# A minibinder against an MPN domain-containing protein

The surface covered by this binder consisted of one face of a helix, a neighbouring patch of hydrophobic strand residues and the loops around that patch. It belonged to an MPN domain-containing protein from unclassified Alphaproteobacteria. Nothing was measured experimentally: both the structures and the binding effects were computational predictions.

Target sequence: MALPPVLAEQISALARAAHPAECCGLLEGVRAGDVIGVAALHPVRNRAGQPDRFDMDPRDQFAAQKAARANGRAIIGCYHSHPDGEARPSAHDLAGAGEADFLWLIAAGDALNAFVYRDGGFREVITGADWVTSSE

Starting binder sequence: SIFTKFRDALDDVVSVYRRNPGKSRISSDIIIDYLSDVFEGDESYDAATKAYMFRRAQEALAELQRQ

Structure prediction before any mutation:
């Protein structure tokens, strides 16, 4: 997985700004074989009334799909924060997962970790080289 | 074309529904509004054609909801 440092910093900033609520959004990018490249973030409104989960606004989700298509890319994942938790999937995250190989970025404090949903569970993924460095 | 725009919009809805991270609730009204926006400002299609497109969309969404 390739995640530009500027986007990682932006997710952390959005998580801090949303505290004590969860922030959430969608990840626009590309898949090339087993590599997932994140190209843009699409922050979405969190409609959740409970503090231990997120509920992405569907109009914002549709807008992100349309924008990604206009850029010649796809929605390849999502991100959200755990304001007082760990940067790892919760039981509620697992219950809310369904698409195989969908990327999940989870922020908590200073940590940002990446997972893919596969075989009914989450697998932690290793962040690859910087997007810019990889293209050199 | 209007068919391509509607298909793309329906594909967006299907994709969001299938992924549905966090099990977000998506009401039919929101889906219909998004699909209806395809026709905004375009009077080139008659009501029967629009009704057909929405019927096909409703069938596709009903199939997804059964799963």
């Amino acid at each position: 997985m390739a995640l530009p440092p500027v986007l990682a910093e932006q997710i952390s900033a959005l998580a801090r700004a949303a505290h004590p609520a969860e922030c959430c959004g969608l990840l626009e990018g590309v898949r090339a074989g087993d590599v997932i490249g994140v190209a843009a973030l699409h922050p979405v409104r969190n409609r959740a009334g409970q503090p231990d989960r997120f509920d992405m606004d569907p109009r914002d989700q549709f807008a992100a799909q349309k924008a990604a298509r206009a850029n010649g890319r796809a929605i390849i994942g999502c991100y959200h924060s755990h304001p007082d938790g760990e940067a790892r999937p919760s039981a509620h995250d697992l219950a809310g997962a369904g698409e195989a190989d969908f990327l999940w970025l989870i922020a908590a404090g200073d940590a940002l970790n990446a997972f893919v949903y596969r075989d009914g569970g989450f697998r932690e993924v290793i962040t690859g080289a910087d997007w810019v460095t990889s293209s050199e | 074309s209007i068919f391509t725009k509607f298909r793309d919009a329906l594909d967006d809805v299907v994709s969001v529904y299938r992924r549905n991270p966090g099990k977000s609730r998506i009401s039919s009204d929101i889906i219909i509004d998004y699909l209806s926006d395809v026709f905004e400002g375009d009077e080139s299609y008659d009501a029967a054609t629009k009704a057909y497109m929405f019927r096909r969309a409703q069938e596709a969404l009903a199939e997804l909801q059964r799963q």

The 67-residue binder met this surface with its first two helices and the loop between them. Each mutant was made from the running best, initially the starting design, and compared with it.

## 1. D8E and R19Y

In the binder's first helix, D8 formed a salt bridge with target R69. Binder R19 hydrogen-bonded to the target's Q65 and I75 backbone, paired with E99 and lay against F102. Taken together, D8E and R19Y tended to leave predicted binding alone, and were not kept.

E8 still touched target R69, and Y19 rested on target E99 and F102, but the salt bridges and hydrogen bonds were gone. New contacts elsewhere, including a hydrogen bond from binder K23 to the target's A95 backbone, may have compensated.

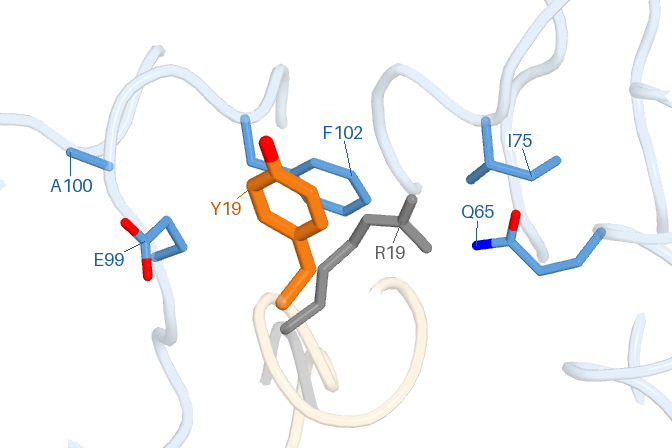
R19Y, with the old side chain in gray, the new one in orange and target Q65, I75, E99 and F102 in blue. Dashes in these pictures mark polar contacts in a single prediction; the text counts only contacts that most of the models share.

## 2. I30W

I30, in the binder's second helix, sat against P58 and R59 of the target helix. The predicted effect of I30W on binding was strongly negative.

The mutant could not be placed reliably on the target. Tryptophan was probably too bulky for the space between the helices.

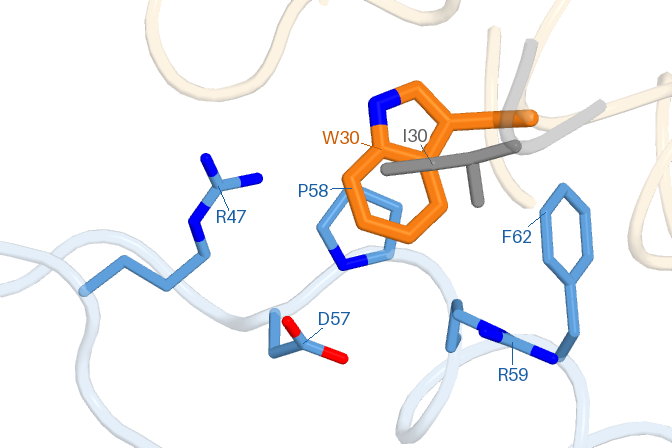
I30W beside target P58, R59 and F62.

## 3. Y34F

Further along the second helix, binder Y34 leaned on target F62. Swapping in Y34F was predicted to leave a much weaker binder.

F34 still met target F62, so the contacts did not explain the loss. The tyrosine hydroxyl apparently mattered, although no target partner for it was evident.

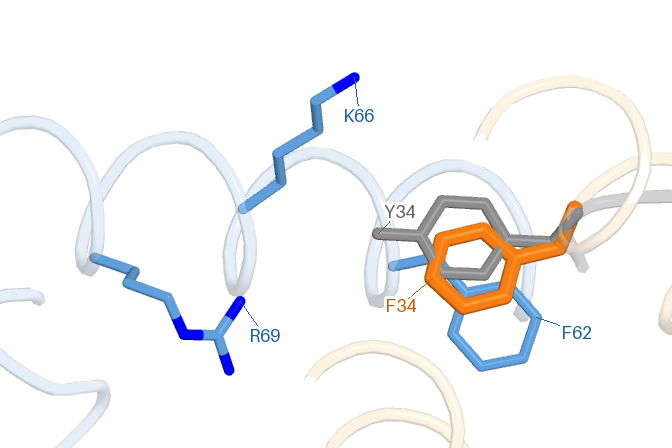
Y34F with target F62, K66 and R69.

## 4. K23T and S24L

In the binder's loop, K23 lay against target G96, while S24 hydrogen-bonded to the target's D55 and M56 backbone. As a pair, K23T and S24L tended to worsen predicted binding.

T23 made no lasting contact, and L24 only grazed target R47 and P58. Leucine has no hydroxyl to replace serine's hydrogen bonds, a plausible cost, but the two substitutions were not separated.

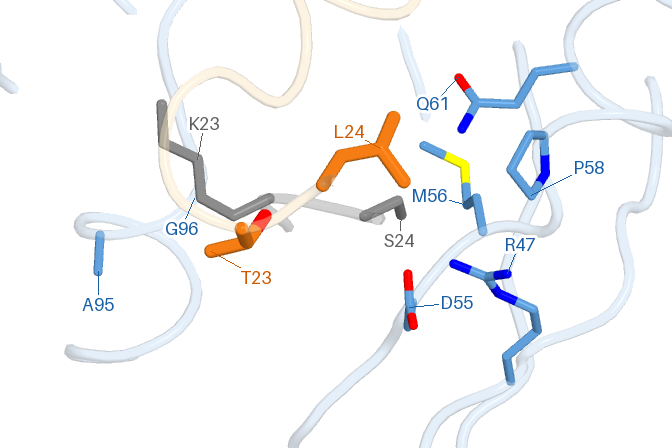
K23T and S24L among target R47, D55, M56, P58 and G96.

## 5. G22M

G22, also in the binder's loop, formed a backbone-to-backbone hydrogen bond with target G96. The computed effect of G22M on binding was negative.

M22 found no consistent partner, and binder I26 lost its contact with target P58. Glycine allows close approaches and unusual backbone angles, so adding a side chain may have unseated the loop.

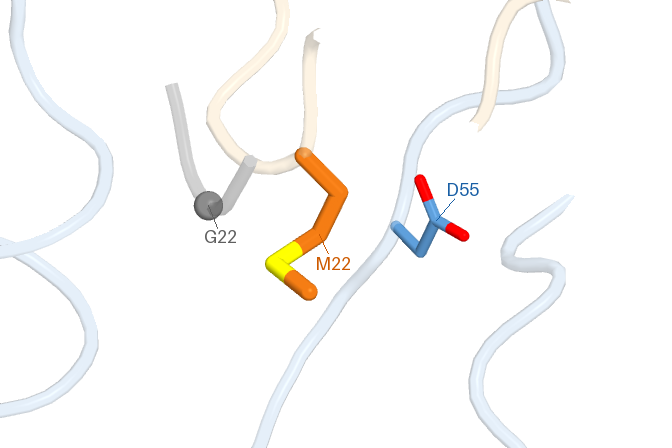
G22M near target D55, with the old binder overlaid on the new pose.

## 6. D12A

D12, in the binder's first helix, touched target Q65 and formed a salt bridge with target R69. Introducing D12A left a far weaker binder in the predictions.

A12 merely brushed target F62 and Q65. The lost charge pair was the likely cause, suggesting that nearby binder D8 was not a sufficient partner for the arginine.

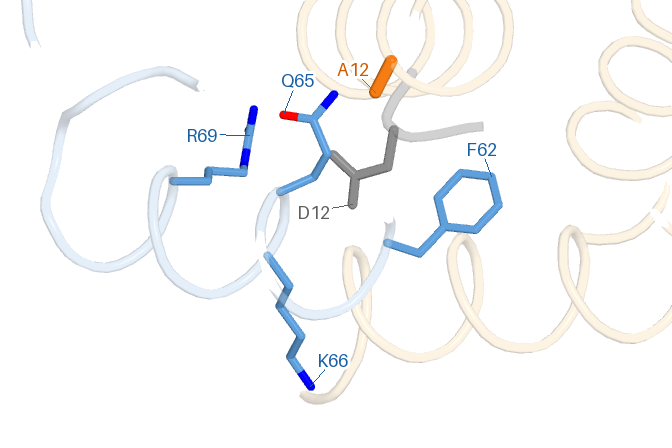
D12A facing target F62, Q65, K66 and R69.

## 7. G22Q

This mutant placed glutamine at binder G22, whose backbone bonded to target G96. G22Q tended to worsen modelled binding.

The backbone bond disappeared and Q22 only skimmed target A95, although binder D12 gained a hydrogen bond to target Q65. A polar and a hydrophobic side chain had now fared alike, which pointed to a need for glycine's size or flexibility.

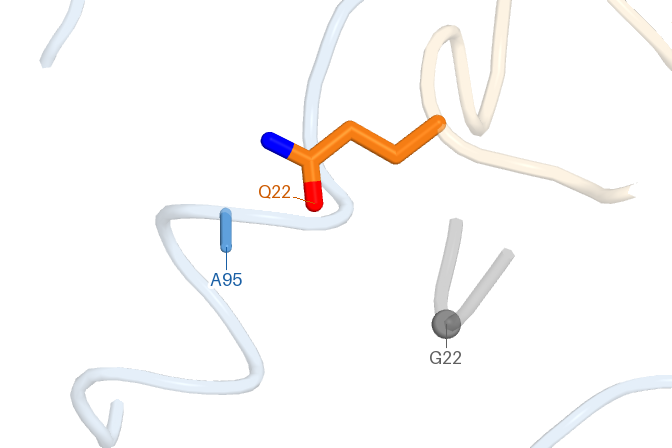
G22Q near target A95, with the old binder overlaid on the new pose.

## 8. K23F

Binder K23 rested against target G96 from its place in the loop. The predicted effect of K23F on binding was negative and large.

F23 left target G96 and made only glancing contact with target F54 and D55, while the backbone of binder D8 gained a hydrogen bond to target R69. Like threonine earlier, the rigid ring seemed unable to reproduce the fit of lysine's long, flexible chain.

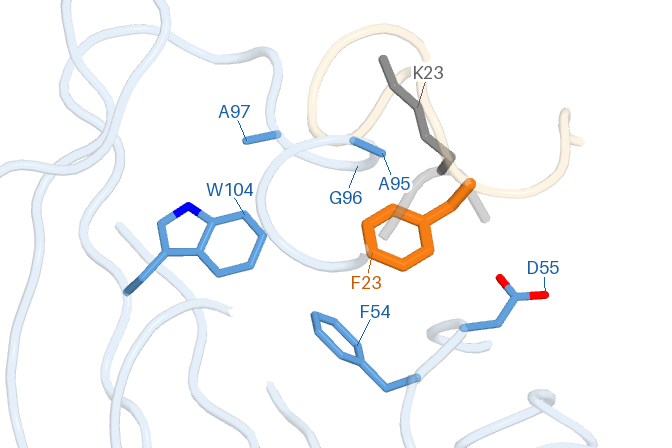
K23F with target F54, D55, G96 and W104.

## 9. R19N and K23F

Binder R19 reached target Q65, I75, E99 and F102, and binder K23 touched target G96. Swapping in R19N and K23F together was predicted to weaken binding greatly.

No dependable bound arrangement emerged. K23F had been very costly alone and could account for this, so the effect of the shorter asparagine remained unknown.

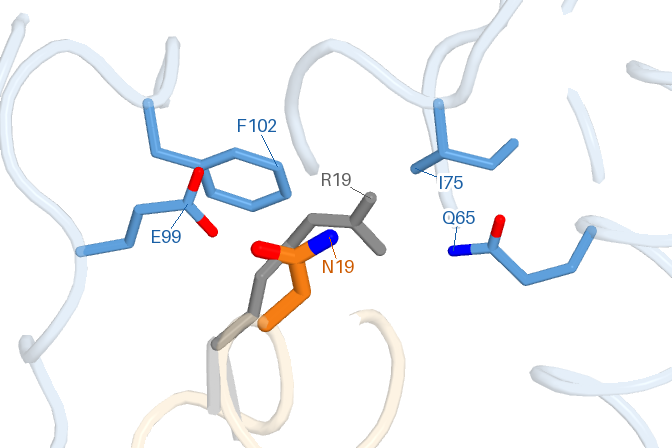
R19N with target Q65, I75, E99 and F102.

## 10. V16W and I31K

V16, in the binder's first helix, nestled against target Q61, F62 and Q65, while I31 in the second helix lightly touched target F62. Together, V16W and I31K tended to worsen predicted binding severely.

The binder's position on the target became uncertain. Tryptophan may have overfilled the valine's site, or lysine may have brought charge into a hydrophobic region, and neither could be singled out.

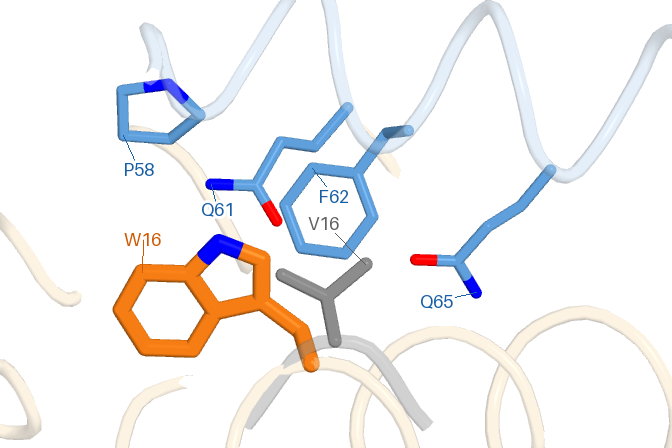
V16W against target P58, Q61, F62 and Q65.

## 11. S24E

Binder loop residue S24 hydrogen-bonded to target D55 and the backbone of target M56. The modelled effect of S24E on binding was negative.

E24 formed a salt bridge with target R47, but lost serine's hydrogen bonds and sat close to the similarly charged target D55. These costs probably outweighed both the bridge and the hydrogen bonds gained by binder D8 and D12. As with leucine, a larger side chain seemed a poor match for this polar site.

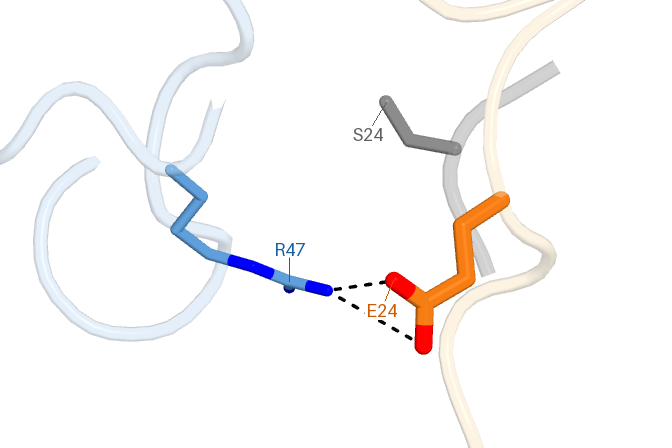
S24E near target R47, with the old binder overlaid on the new pose.

## 12. I26N

I26, in the binder's loop, lay against target P58. Exchanging it for asparagine left a much weaker predicted binder.

N26 had no stable contact with the target. A proline ring offers a nonpolar surface, which presumably suited isoleucine far better than a small amide.

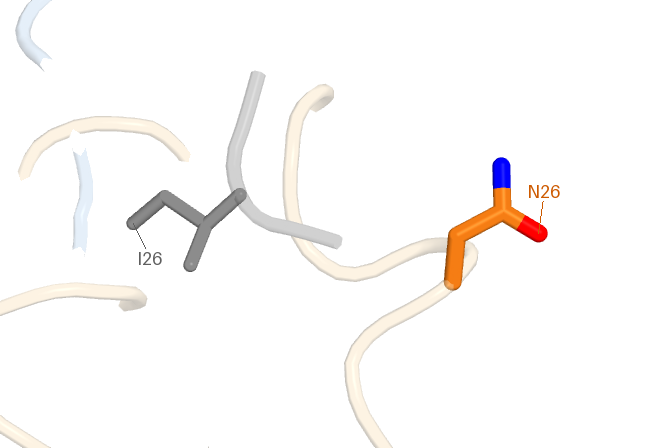
I26N with the old binder overlaid on the new pose and no target residue near enough to draw.

## 13. R19Q

Binder R19 combined hydrogen bonds to the target's Q65 and I75 backbone with a salt bridge to E99 and contact with F102. R19Q tended to improve predicted binding, and this mutant became the running best.

Q19 kept the hydrogen bonds and still lay against target E99 and F102, but gave up the salt bridge and the packing against target I75. The charge thus appeared dispensable. Glutamine may have supplied the bonds that tyrosine lacked while having less flexibility to lose than arginine.

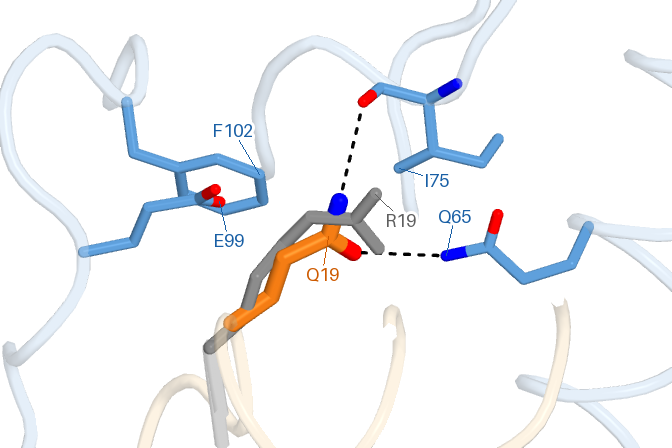
R19Q with target Q65, I75, E99 and F102.

## 14. S15A and P21Q

In the new running best, first-helix S15 grazed target Q65, and loop residue P21 sat among target F54, M56, C78, F102 and W104. The combined effect of S15A and P21Q on predicted binding was negative.

A15 still grazed target Q65, but Q21 left the hydrophobic pocket to touch target G96 and hydrogen-bond to the A97 backbone. The binder shifted: its V16 lost target Q65, and its Q19 traded bonds to target Q65 and I75 for contacts with target Q61 and L26. The vacated pocket seemed the likelier cause.

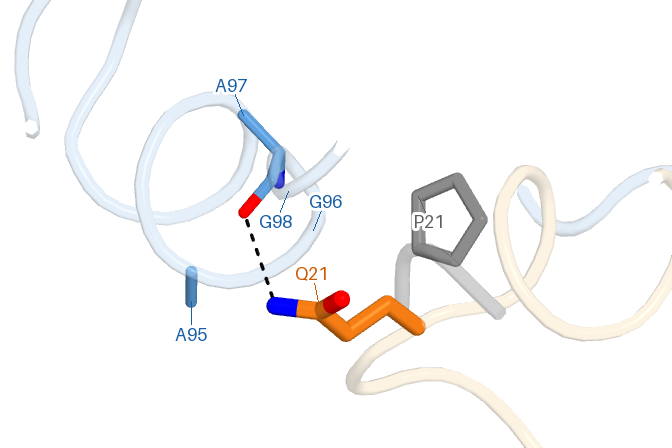
P21Q near target A95 to G98, with the old binder overlaid on the new pose.

## 15. D12W and P21Q

Binder D12 touched target Q65 and paired with target R69, while binder P21 occupied the hydrophobic pocket. Swapping in D12W and P21Q was predicted to leave a far weaker binder.

The complex was too uncertain for contacts to be read. Removing the salt bridge and the pocket residue together probably loosened both the helix and the loop.

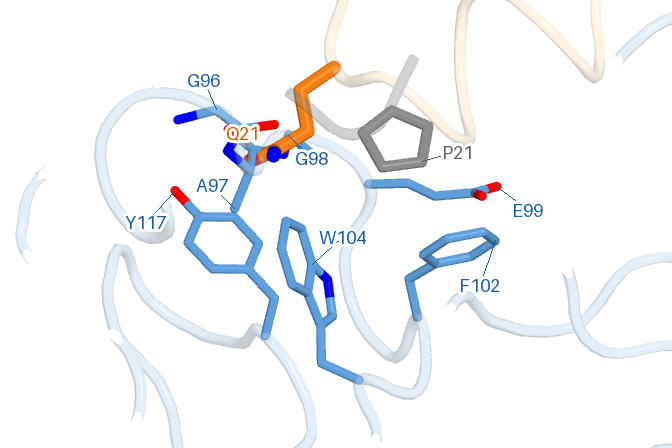
P21Q near target G96, A97, F102 and W104, with the mutant overlaid on the earlier design's pose.

## 16. P21Q

This mutant changed only binder P21, which contacted target F54, M56, C78, F102 and W104. On its own, P21Q tended to worsen computed binding.

Q21 again bonded to the target's A97 backbone, the binder shifted, and its Q19 lost the bonds to target Q65 and I75. The rearrangement therefore did not require S15A. Proline likely both filled the nonpolar pocket and held the loop in shape.

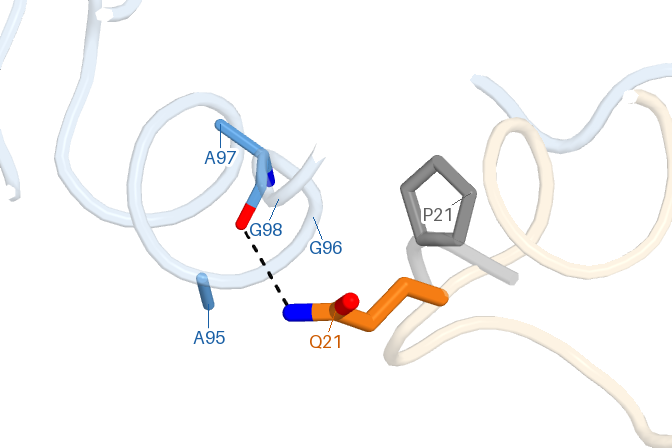
P21Q beside target A95 to G98, with the old binder overlaid on the new pose.

## 17. I30A

In the running best, second-helix residue I30 contacted target P58, R59 and F62. The predicted effect of I30A on binding was positive, and it was carried forward with R19Q.

A30 touched only target R59, but binder I31 now settled against target F62 and binder P21 reached target L26. A smaller side chain may have let the binder seat more closely, consistent with the poor result for tryptophan here.

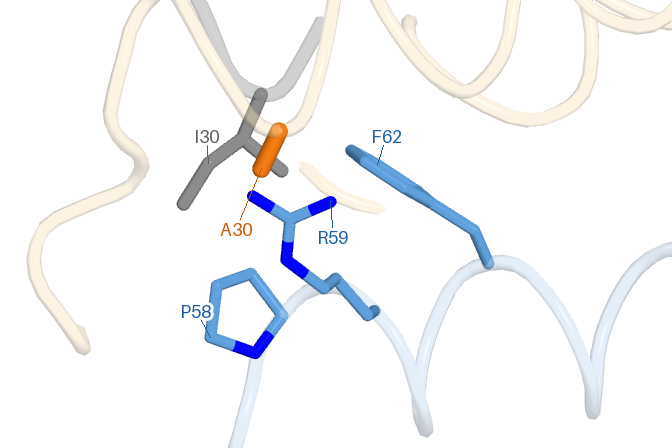
I30A beside target P58, R59 and F62.

## 18. V14R and D29E

V14, in the binder's first helix, had no persistent target contact, and D29 in the second only brushed target R59. Swapping in V14R and D29E left a stronger predicted binder, which became the running best.

R14 remained out of steady contact and E29 still only brushed target R59, although binder S15 now rested on target Q65. The contacts did little to explain the gain, and neither substitution was tested alone.

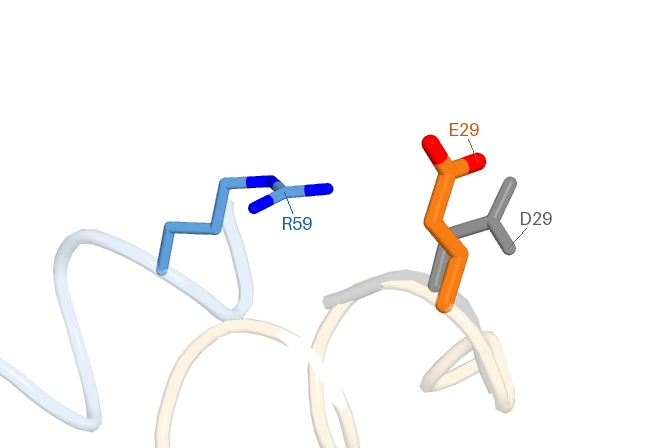
D29E beside target R59.

## The best design

The best design overall carried V14R, R19Q, D29E and I30A. It was predicted to bind far better than the starting design, and its interface was modelled with confidence.

Final binder sequence: SIFTKFRDALDDVRSVYRQNPGKSRISSEAIIDYLSDVFEGDESYDAATKAYMFRRAQEALAELQRQ

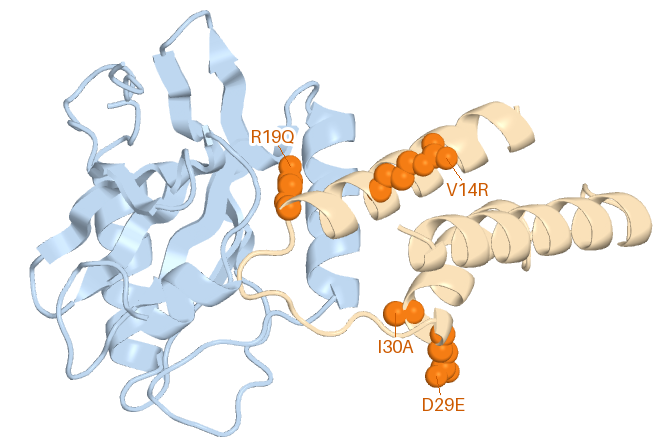
The final complex, with the target in pale blue, the binder in pale orange and the side chains that differ from the start as orange spheres.

## What this target wanted from a binder

In the binder's loop, the predictions favored proline at 21 for the hydrophobic pocket around target M56, C78, F102 and W104, and glycine at 22 for the backbone bond to target G96. They also favored flexible lysine at 23, small hydrogen-bonding serine at 24 beside target D55, and hydrophobic isoleucine at 26 against target P58.

Along the binder's helices, they favored an acidic residue at 12 for target R69, and glutamine at 19 for target Q65 and the I75 backbone. Compact valine was retained at 16, though never varied alone. Position 30 did best with little bulk, and position 34 preferred tyrosine to phenylalanine against target F62. Binder R14 and E29 were supported only as a pair.

The predictions argued against adding a long side chain at binder position 22, placing polar amides at 21 or 26, putting an aromatic ring at 23 or 30, enlarging 24, and removing the acid at 12 or the hydroxyl at 34. A new salt bridge or hydrogen bond from the loop did not make up for losing its original fit.